# A minibinder for a NUDIX hydrolase, edit by edit

The target is the NUDIX hydrolase from Noviherbaspirillum sp., and the binder is a 64-residue minibinder.

Target sequence: MFKKPAPVSVGIIPSSTPGHIILVERSDGGIALPGGNVDEMEDASAALNREVFEETGLELDVSQWRLFYSAITPHNKLLLFSYYPQPVALPLAFTPNDEVLRVFSAAWNTPLKFPLHETAVQKWSMGAALVPAQPACTETWLQIGEGNADGFRSDDTRHPVRDAA

Starting binder: EKYYTVDKEDVDYLKEKKGIKSVEDYLKYAEKILKKNPDEKSKRILILLYYMVKFELAMLKRRQ

Computed backbone of the complex, before any changes:
């Protein structure tokens, strides 16, 4: 039986300004993607949509989120990254709260507080939302199951999983 | 500091090549790997895959 860390669900939302994404300024300092903890009773897309509403006021369609990247840190922090497939306009009014000072649109390559957020945005910018055709990367998990073909997409620490099939 | 990552394409491979159609299918697949006492890195990748599979199945339900 798995012992699972509580995941964090994080979202990349293109804004109506081309090349921009929606970001939050955190009350504890720094610029980040919106997101938050997945509660025990909800799935990661529901948690993301809820946290986006709480942090930005945006009422998005939960069924539209596209999961594209995930990571687990050496300290068992699990992050799930999704993108919204259509540009979203910022709401006309935002009320600051205990966690978020402001919500704004900025260039996708704006420096962010968390390195994994920057990595996710870079991956999104190169593949998920900007590439019109499906890439030919169907051999990805031979290295997980068969322990051979090193991923044609590895981050620094990706390692294959052995499959006994 | 090191971290381990999984992409959407990795989940798609499992669905196509290993016949994963449900969380239960995934857990049976993961159990076979866990019985071989894999290293800690492999266990963490299995955790990532678990959450990604759950996400995909939740999305299938919503699109109905």
């Amino acid at each position: 039986m798995f012992k699972k860390p509580a995941p964090v669900s994080v979202g990349i939302i293109p804004s109506s300004t081309p090349g921009h994404i929606i970001l939050v300024e955190r009350s504890d300092g720094g610029i980040a993607l919106p997101g938050g903890n997945v509660d025990e009773m909800e799935d990661a897309s529901a948690a993301l949509n809820r946290e986006v509403f709480e942090e930005t006021g945006l009422e998005l369609d939960v069924s539209q989120w596209r999961l594209f990247y995930s990571a687990i840190t050496p300290h068992n922090k699990l992050l799930l990254f999704s993108y919204y497939p259509q540009p979203v306009a910022l709401p006309l009014a935002f009320t600051p709260n205990d966690e978020v000072l402001r919500v704004f649109s900025a260039a996708w390559n704006t420096p962010l507080k968390f390195p994994l957020h920057e990595t996710a945005v870079q991956k999104w910018s190169m593949g998920a939302a900007l590439v019109p055709a499906q890439p030919a990367c169907t051999e990805t998990w031979l290295q997980i199951g068969e322990g051979n073909a090193d991923g044609f997409r590895s981050d620094d620490t990706r390692h294959p999983v052995r499959d006994a099939a | 500091e090191k971290y381990y990552t999984v992409d959407k394409e990795d989940v798609d491979y499992l669905k196509e090549k290993k016949g994963i159609k449900s969380v239960e299918d995934y857990l049976k697949y993961a159990e076979k790997i866990l019985k071989k006492n894999p290293d800690e890195k492999s266990k963490r990748i299995l955790i990532l895959l678990y959450y990604m599979v759950k996400f995909e199945l939740a999305m299938l339900k919503r699109r109905q």

Every structure and every effect described here was computed, not measured, so each is a likely but unverified prediction.

## Helix 3 across the target's strands

Round 1 made two edits to the starting design, which served as the first baseline: Glu9Asp in helix 1 and Phe55Leu in helix 3. The pair was predicted to weaken binding, so the baseline stayed as it was. Binder Phe55 had packed against target Ala44, Ser45, Trp65 and Leu67, while Glu9 had no steady contact. The model could not place the edited binder reliably, which leaves no new contacts to compare. Leucine lacks phenylalanine's aromatic ring, and that may be part of the cost.

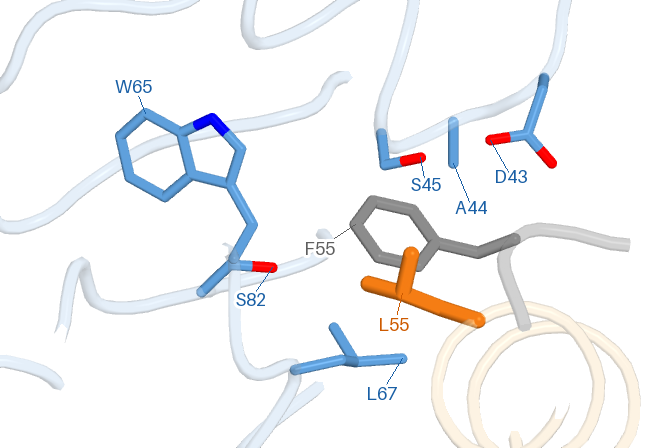
Close-up of Phe55Leu, with the old side chain in gray, the new one in orange and target residues, including Ala44, Ser45, Trp65 and Leu67, in blue. Each close-up shows one of several predicted models, with close polar atoms joined by dashes; only those that persist from model to model count as bonds in the text.

Round 2 combined Glu1Gln, in the N-terminal loop, with Leu48Ile, in the middle of helix 3. The calculation favored this design by a large margin, and both edits were carried forward into a new baseline. The listed contacts hardly explain it. Residue 1 lay against target Pro74 before and after, and residue 48 kept the same four target neighbors: Ser70, Ala71, Ile72 and Leu78. The binder did shift somewhat on the target, but neither edit can be credited separately.

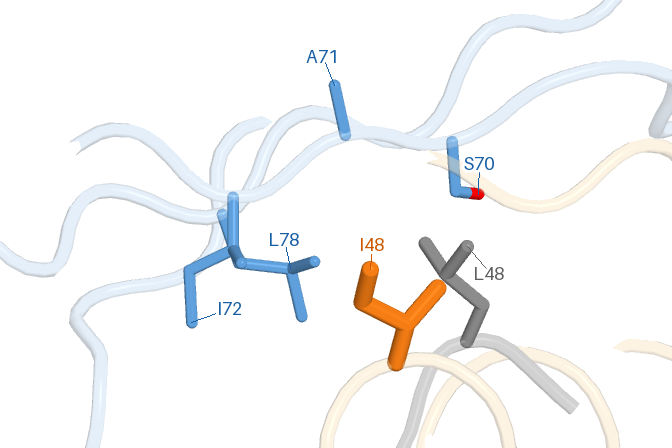
Close-up of Leu48Ile beside target Ser70, Ala71, Ile72 and Leu78.

Round 3 tried Leu14Phe in helix 1 with Glu56Tyr and Met59Glu near the end of helix 3. It ranked lower than the baseline and was dropped. All three new side chains found something to touch: Phe14 met target His159, Tyr56 met Trp141, and Glu59 lay against Arg66 and hydrogen-bonded to the backbone of Leu67. In exchange, residue 59 gave up its packing on target Ser63 and Trp65. As the binder moved, Ile48 also lost Ser70 and Leu78. The new contacts probably did not repay the lost ones.

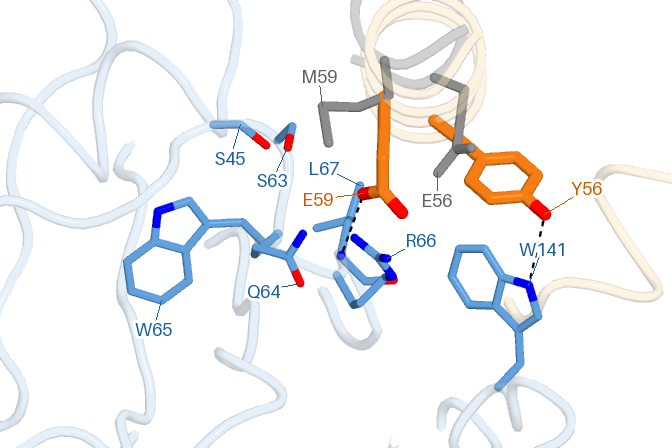
Close-up of Met59Glu and Glu56Tyr, with target residues including Ser63, Trp65, Arg66, Leu67 and Trp141.

Round 4 put Gln1 back to glutamate and added Ile48Thr, Phe55Tyr and Glu56Tyr. A large predicted loss followed, and none of the four was kept. The complex could not be modelled with confidence, so only the old contacts can be read. Ile48 had sat among target Ser70, Ala71, Ile72 and Leu78. Threonine is more polar than isoleucine and a poorer match for the nonpolar side chains there, which may have contributed.

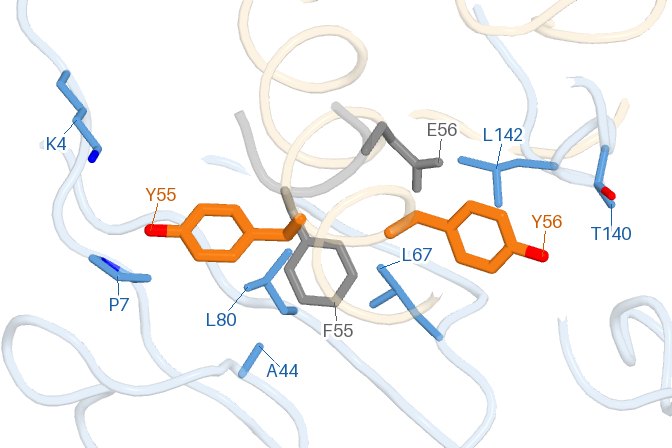
Close-up of Phe55Tyr and Glu56Tyr, with target residues including Ala44, Leu67 and Leu80.

## The binder's first strand and the middle of helix 3

Round 5 changed two lysines of helix 1, Lys8Phe and Lys18Tyr. The calculation disfavored the pair, and the baseline held. Residue 18 touched nothing on the target before or after. Residue 8 had packed on target Phe68 and paired with it backbone to backbone; as phenylalanine it packed on Ile144 instead. The neighboring backbone pairing between binder Val6 and target Ser70 was lost too, as was the salt bridge from binder Asp7 to target Lys123. Losing these polar links is a likely reason for the drop.

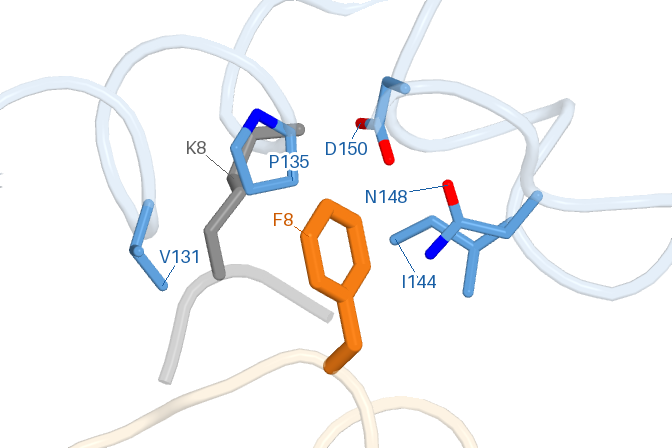
Close-up of Lys8Phe, the old binder laid onto the new pose, with target residues including Pro135 and Ile144.

Round 6 shortened two arginines of helix 3 with Arg44Thr and Arg63Ala. The result was a predicted loss, and both arginines stayed in the baseline. Arg44 had packed on target Phe2 and Ile72 and hydrogen-bonded to Asn76; Thr44 kept only Ile72. Arg63 had hydrogen-bonded to the backbone of target Ser63 and Trp65, despite sitting near the like-charged Arg66, and Ala63 made no steady contact. The shorter side chains presumably cannot make the same reach.

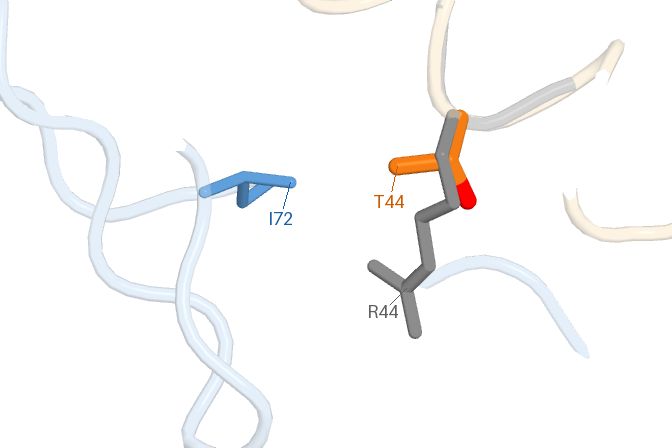
Close-up of Arg44Thr beside target Ile72, the old binder laid onto the new pose.

Round 7 paired Phe55Asn with Arg63His. The predicted effect was essentially nil, so the baseline did not change. Asn55 still packed on target Ala44 and Leu67, and it gained hydrogen bonds to both the side chain and the backbone of Ser45. His63 kept its bond to the backbone of target Ser63 but lost the one to Trp65. Elsewhere, Lys8 lost its contacts with target Phe68, and the Asp7 salt bridge to Lys123 disappeared. Asparagine's hydrogen bonds may have offset the loss of the ring.

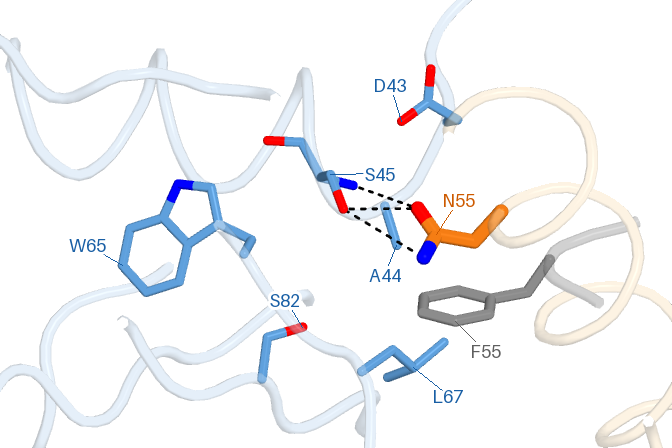
Close-up of Phe55Asn, with target residues including Ala44, Ser45, Trp65 and Leu67.

Round 8 brought together Tyr3Met in the N-terminal loop, Glu16Ser in helix 1 and Phe55Leu in helix 3. This design ranked far lower, and nothing was carried forward. Again the model gave no dependable placement. In the baseline, Tyr3 packed on target Thr73 and Leu116, Phe55 on Ala44, Ser45 and Leu67, and Glu16 on nothing. Two aromatic side chains at the interface had become aliphatic at once, a plausible source of the loss.

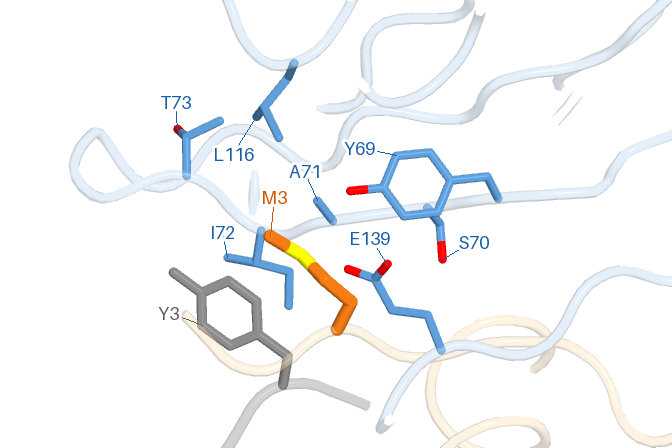
Close-up of Tyr3Met, with target residues including Thr73 and Leu116.

## From the strand edge to the end of helix 3

Round 9 edited three helices: Lys8Glu in helix 1, Tyr29Asp in helix 2 and Met52Ala in helix 3. Binding was predicted to weaken greatly, and the edits were discarded. Glu8 had no steady contact, where Lys8 had paired with and packed on target Phe68. The backbone pairings of binder Tyr4 with Ile72 and Val6 with Ser70 went as well. Ala52, much smaller than methionine, lost target Ser70 and only grazed Leu67. Residue 29 was away from the target throughout. The broken strand pairing probably mattered, though the edits cannot be separated.

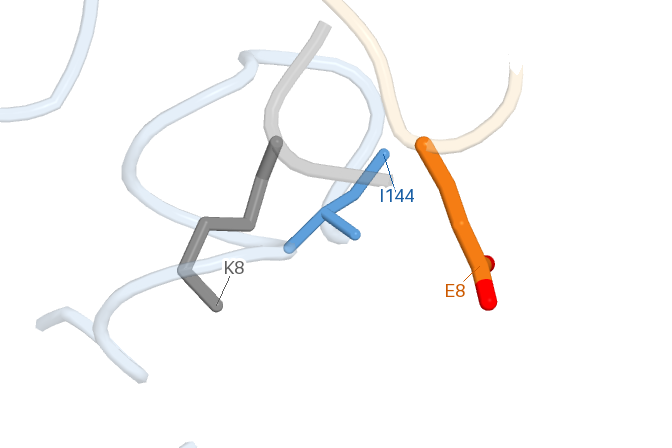
Close-up of Lys8Glu beside target Ile144, the old binder laid onto the new pose.

Round 10 combined Gln1Glu and Lys2Glu in the N-terminal loop with Glu56Tyr and Met59Leu in helix 3. It too was strongly disfavored, and the baseline stood. Beforehand, Gln1 packed on target Pro74, Lys2 and Glu56 made only marginal contacts, and Met59 packed on Ser63 and Trp65. With no trustworthy placement of the new design, the contacts do not show which edit did the harm.

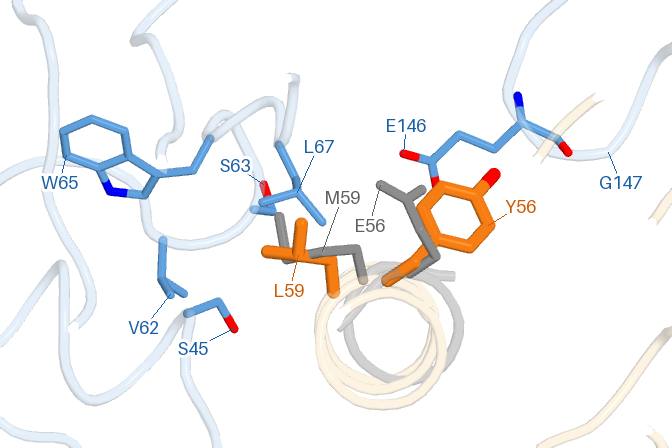
Close-up of Met59Leu and Glu56Tyr, the variant laid onto the earlier design's pose, with target residues including Ser63, Trp65 and Leu67.

Round 11 changed three consecutive residues near the start of helix 3: Lys43Trp, Arg44Ala and Ile45Phe. The trio was predicted to weaken binding and was not adopted. Trp43 packed on target Met1 and Phe2, and Phe45 on Phe152 and His159, both gains in contact. Ala44, however, only skimmed Ile72, giving up Phe2 and the hydrogen bond to Asn76. As with threonine, the short side chain at 44 may have cost more than its neighbors gained.

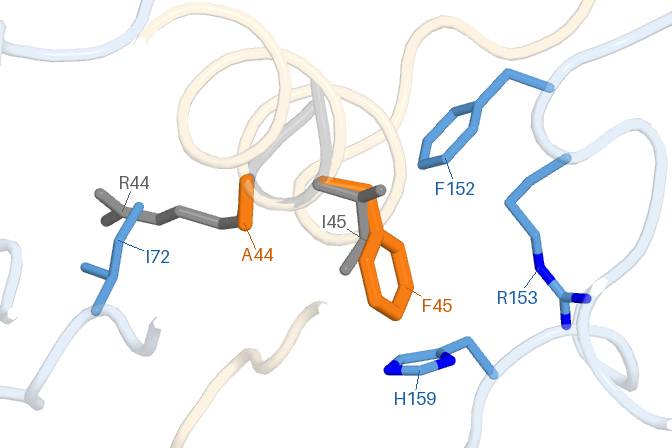
Close-up of Ile45Phe and Arg44Ala, the old binder laid onto the new pose, with target Ile72, Phe152, Arg153 and His159.

Round 12 joined Gln1Glu and Lys2Glu with Tyr29Phe and Phe55Tyr. The calculation saw no real difference, so the baseline was retained. Tyr55 kept phenylalanine's packing on target Ala44, Ser45 and Leu67 and added a hydrogen bond to Ser82. Both N-terminal glutamates made only light contact with Pro74, and Phe29 just brushed Trp141. Ile48 lost Ser70 and Ala71 as the binder shifted. Tyrosine probably fits at 55 because it keeps the aromatic ring.

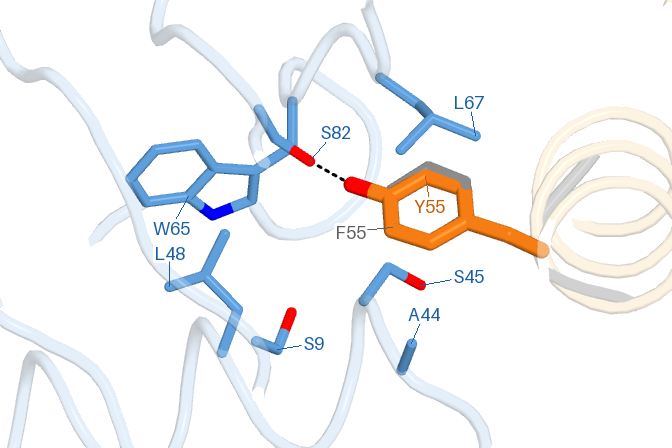
Close-up of Phe55Tyr, the old binder laid onto the new pose, with target residues including Ala44, Ser45, Leu67 and Ser82.

## Helix 2 and the two ends of helix 3

Round 13 made Ile33Glu in helix 2 with Ser42Thr and Leu49Met in helix 3. Together they gave a predicted gain, and all three joined the baseline. None of these residues had a steady target contact before or after. Small changes came elsewhere: binder Leu34 now packed on target Phe2 and Lys41 on Ala149, while Tyr51 lost Leu80. The contacts do not account for the improvement.

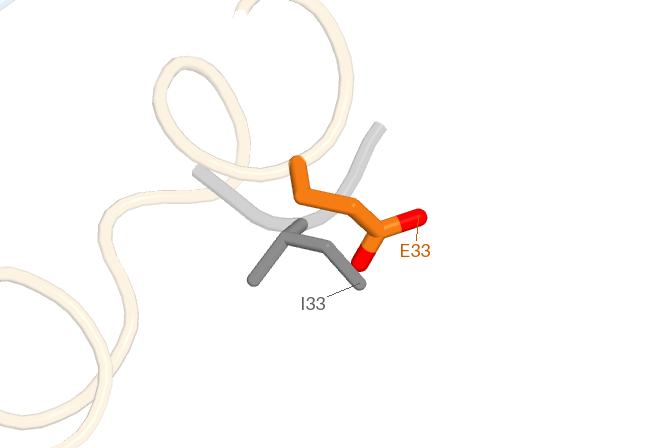
Close-up of Ile33Glu, the old binder laid onto the new pose, with no target residue near enough to be drawn.

Round 14 set Tyr3Phe in the N-terminal loop beside Met59Glu in helix 3. The outcome was a large predicted loss, and neither edit was kept. Phe3 held on to target Thr73 and Leu116 and added Pro74. Glu59 hydrogen-bonded to the side chain and backbone of Ser45, but it also sat close to Asp43, and binder Phe55 lost Ser45 and Leu67. Two negative charges side by side likely repel, which could explain part of the loss.

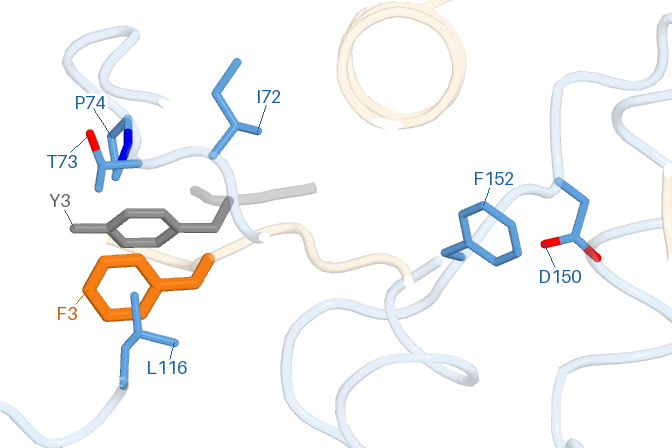
Close-up of Tyr3Phe, with target residues including Thr73, Pro74 and Leu116.

Round 15 made four edits: Tyr26Phe and Glu31Lys in helix 2, and Lys43Arg and Met59Gln in helix 3. Binding was predicted to strengthen, and all four entered the baseline. Gln59 kept its packing on target Ser63 and hydrogen-bonded to the side chain of Ser45 and the backbone of Val62, Ser63 and Trp65. Arg43 newly packed on Phe2. Lys31 gave up glutamate's contact with Met1, and residue 26 touched nothing in either form. Glutamine is polar but uncharged, so it may gain hydrogen bonds here without glutamate's repulsion.

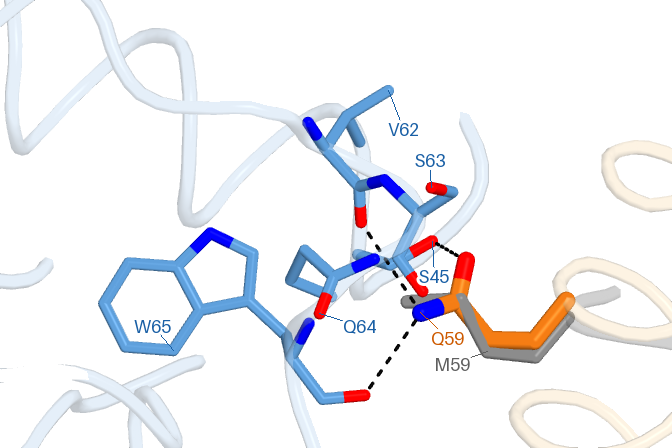
Close-up of Met59Gln, with target Ser45, Val62, Ser63, Gln64 and Trp65.

Round 16 tested Gln1Met in the N-terminal loop with Ile47Lys and Phe55Leu in helix 3. The design fell far below the baseline, which was left alone. No reliable arrangement came out of the model. Ile47 had packed on target Phe2 and Pro5, Gln1 on Pro74, and Phe55 on Ala44, Ser45, Trp65 and Leu67. Placing lysine's charge against Phe2 and Pro5 is one likely problem.

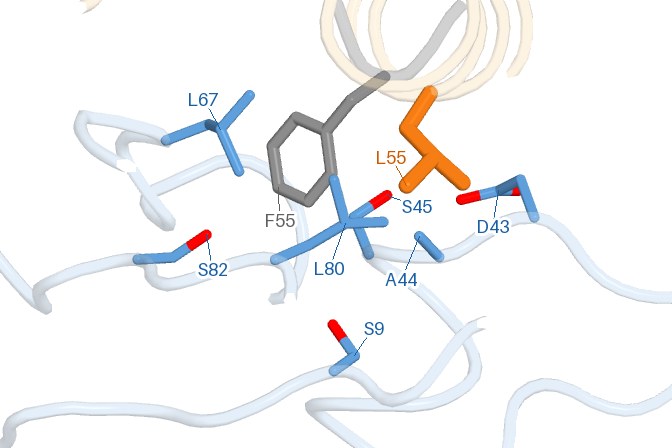
Close-up of Phe55Leu, the variant laid onto the earlier design's pose, with target residues including Ala44, Ser45 and Leu67.

Round 17 combined Gln1Glu, Lys2Glu, Glu9Ser and Thr42Tyr. It ranked lower, and the baseline was unchanged. Glu1 still packed on target Pro74, and Glu2 barely met it. Ser9 lost glutamate's contact with Pro135, and Tyr42 lost threonine's contact with Trp141. Those two losses are the clearest candidates for the decline.

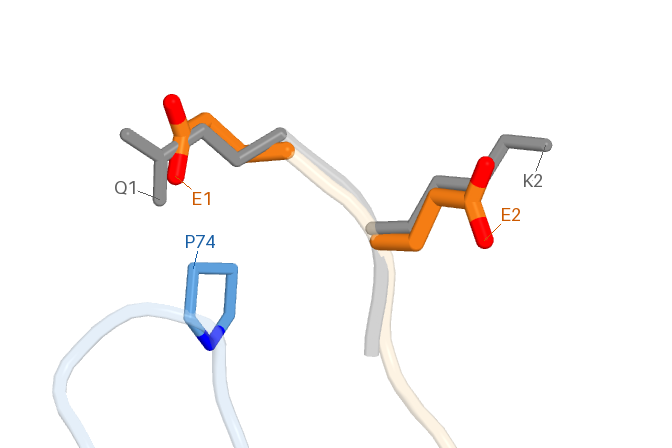
Close-up of Lys2Glu and Gln1Glu beside target Pro74, the old binder laid onto the new pose.

## The complex that ranked highest

The best design was the one from round 15. It carries nine substitutions relative to the start: Glu1Gln, Tyr26Phe, Glu31Lys, Ile33Glu, Ser42Thr, Lys43Arg, Leu48Ile, Leu49Met and Met59Gln. Its predicted binding is far better than the starting design's.

Final binder: QKYYTVDKEDVDYLKEKKGIKSVEDFLKYAKKELKKNPDEKTRRILIIMYYMVKFELAQLKRRQ

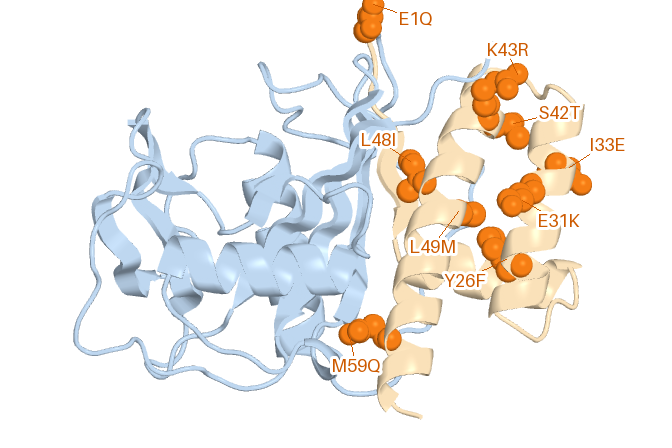
The whole final complex, with the target in pale blue, the binder in pale orange and the side chains that differ from the start as orange spheres.

## What this target asks of a binder

The predictions favor a binder that pairs its first strand with the target's edge: Tyr4 with Ile72, Val6 with Ser70 and Lys8 with Phe68. Both replacements of Lys8 came with lost pairing and a lower rank. Tyr3 is best left alone, since methionine and phenylalanine each appeared in a heavily disfavored design, though never as the only edit.

Along helix 3, positions 47 and 48 call for nonpolar side chains, with isoleucine at both in the best design. Position 44 appears to need arginine's length to reach Phe2 and Asn76. Position 55 suits an aromatic residue beside Ala44, Ser45 and Leu67; asparagine held level in one combination, while leucine was present in three losing ones. Position 59 favors an uncharged side chain that can hydrogen-bond around Ser45 and Trp65, as glutamine does.

The things to avoid are negative charge near Asp43, lysine facing Phe2 and Pro5, and short side chains where arginine reaches. Tyrosine at 56 and glutamate at position 1 never came with a gain. Because every round mixed edits, these remain leanings of the model, each worth testing alone.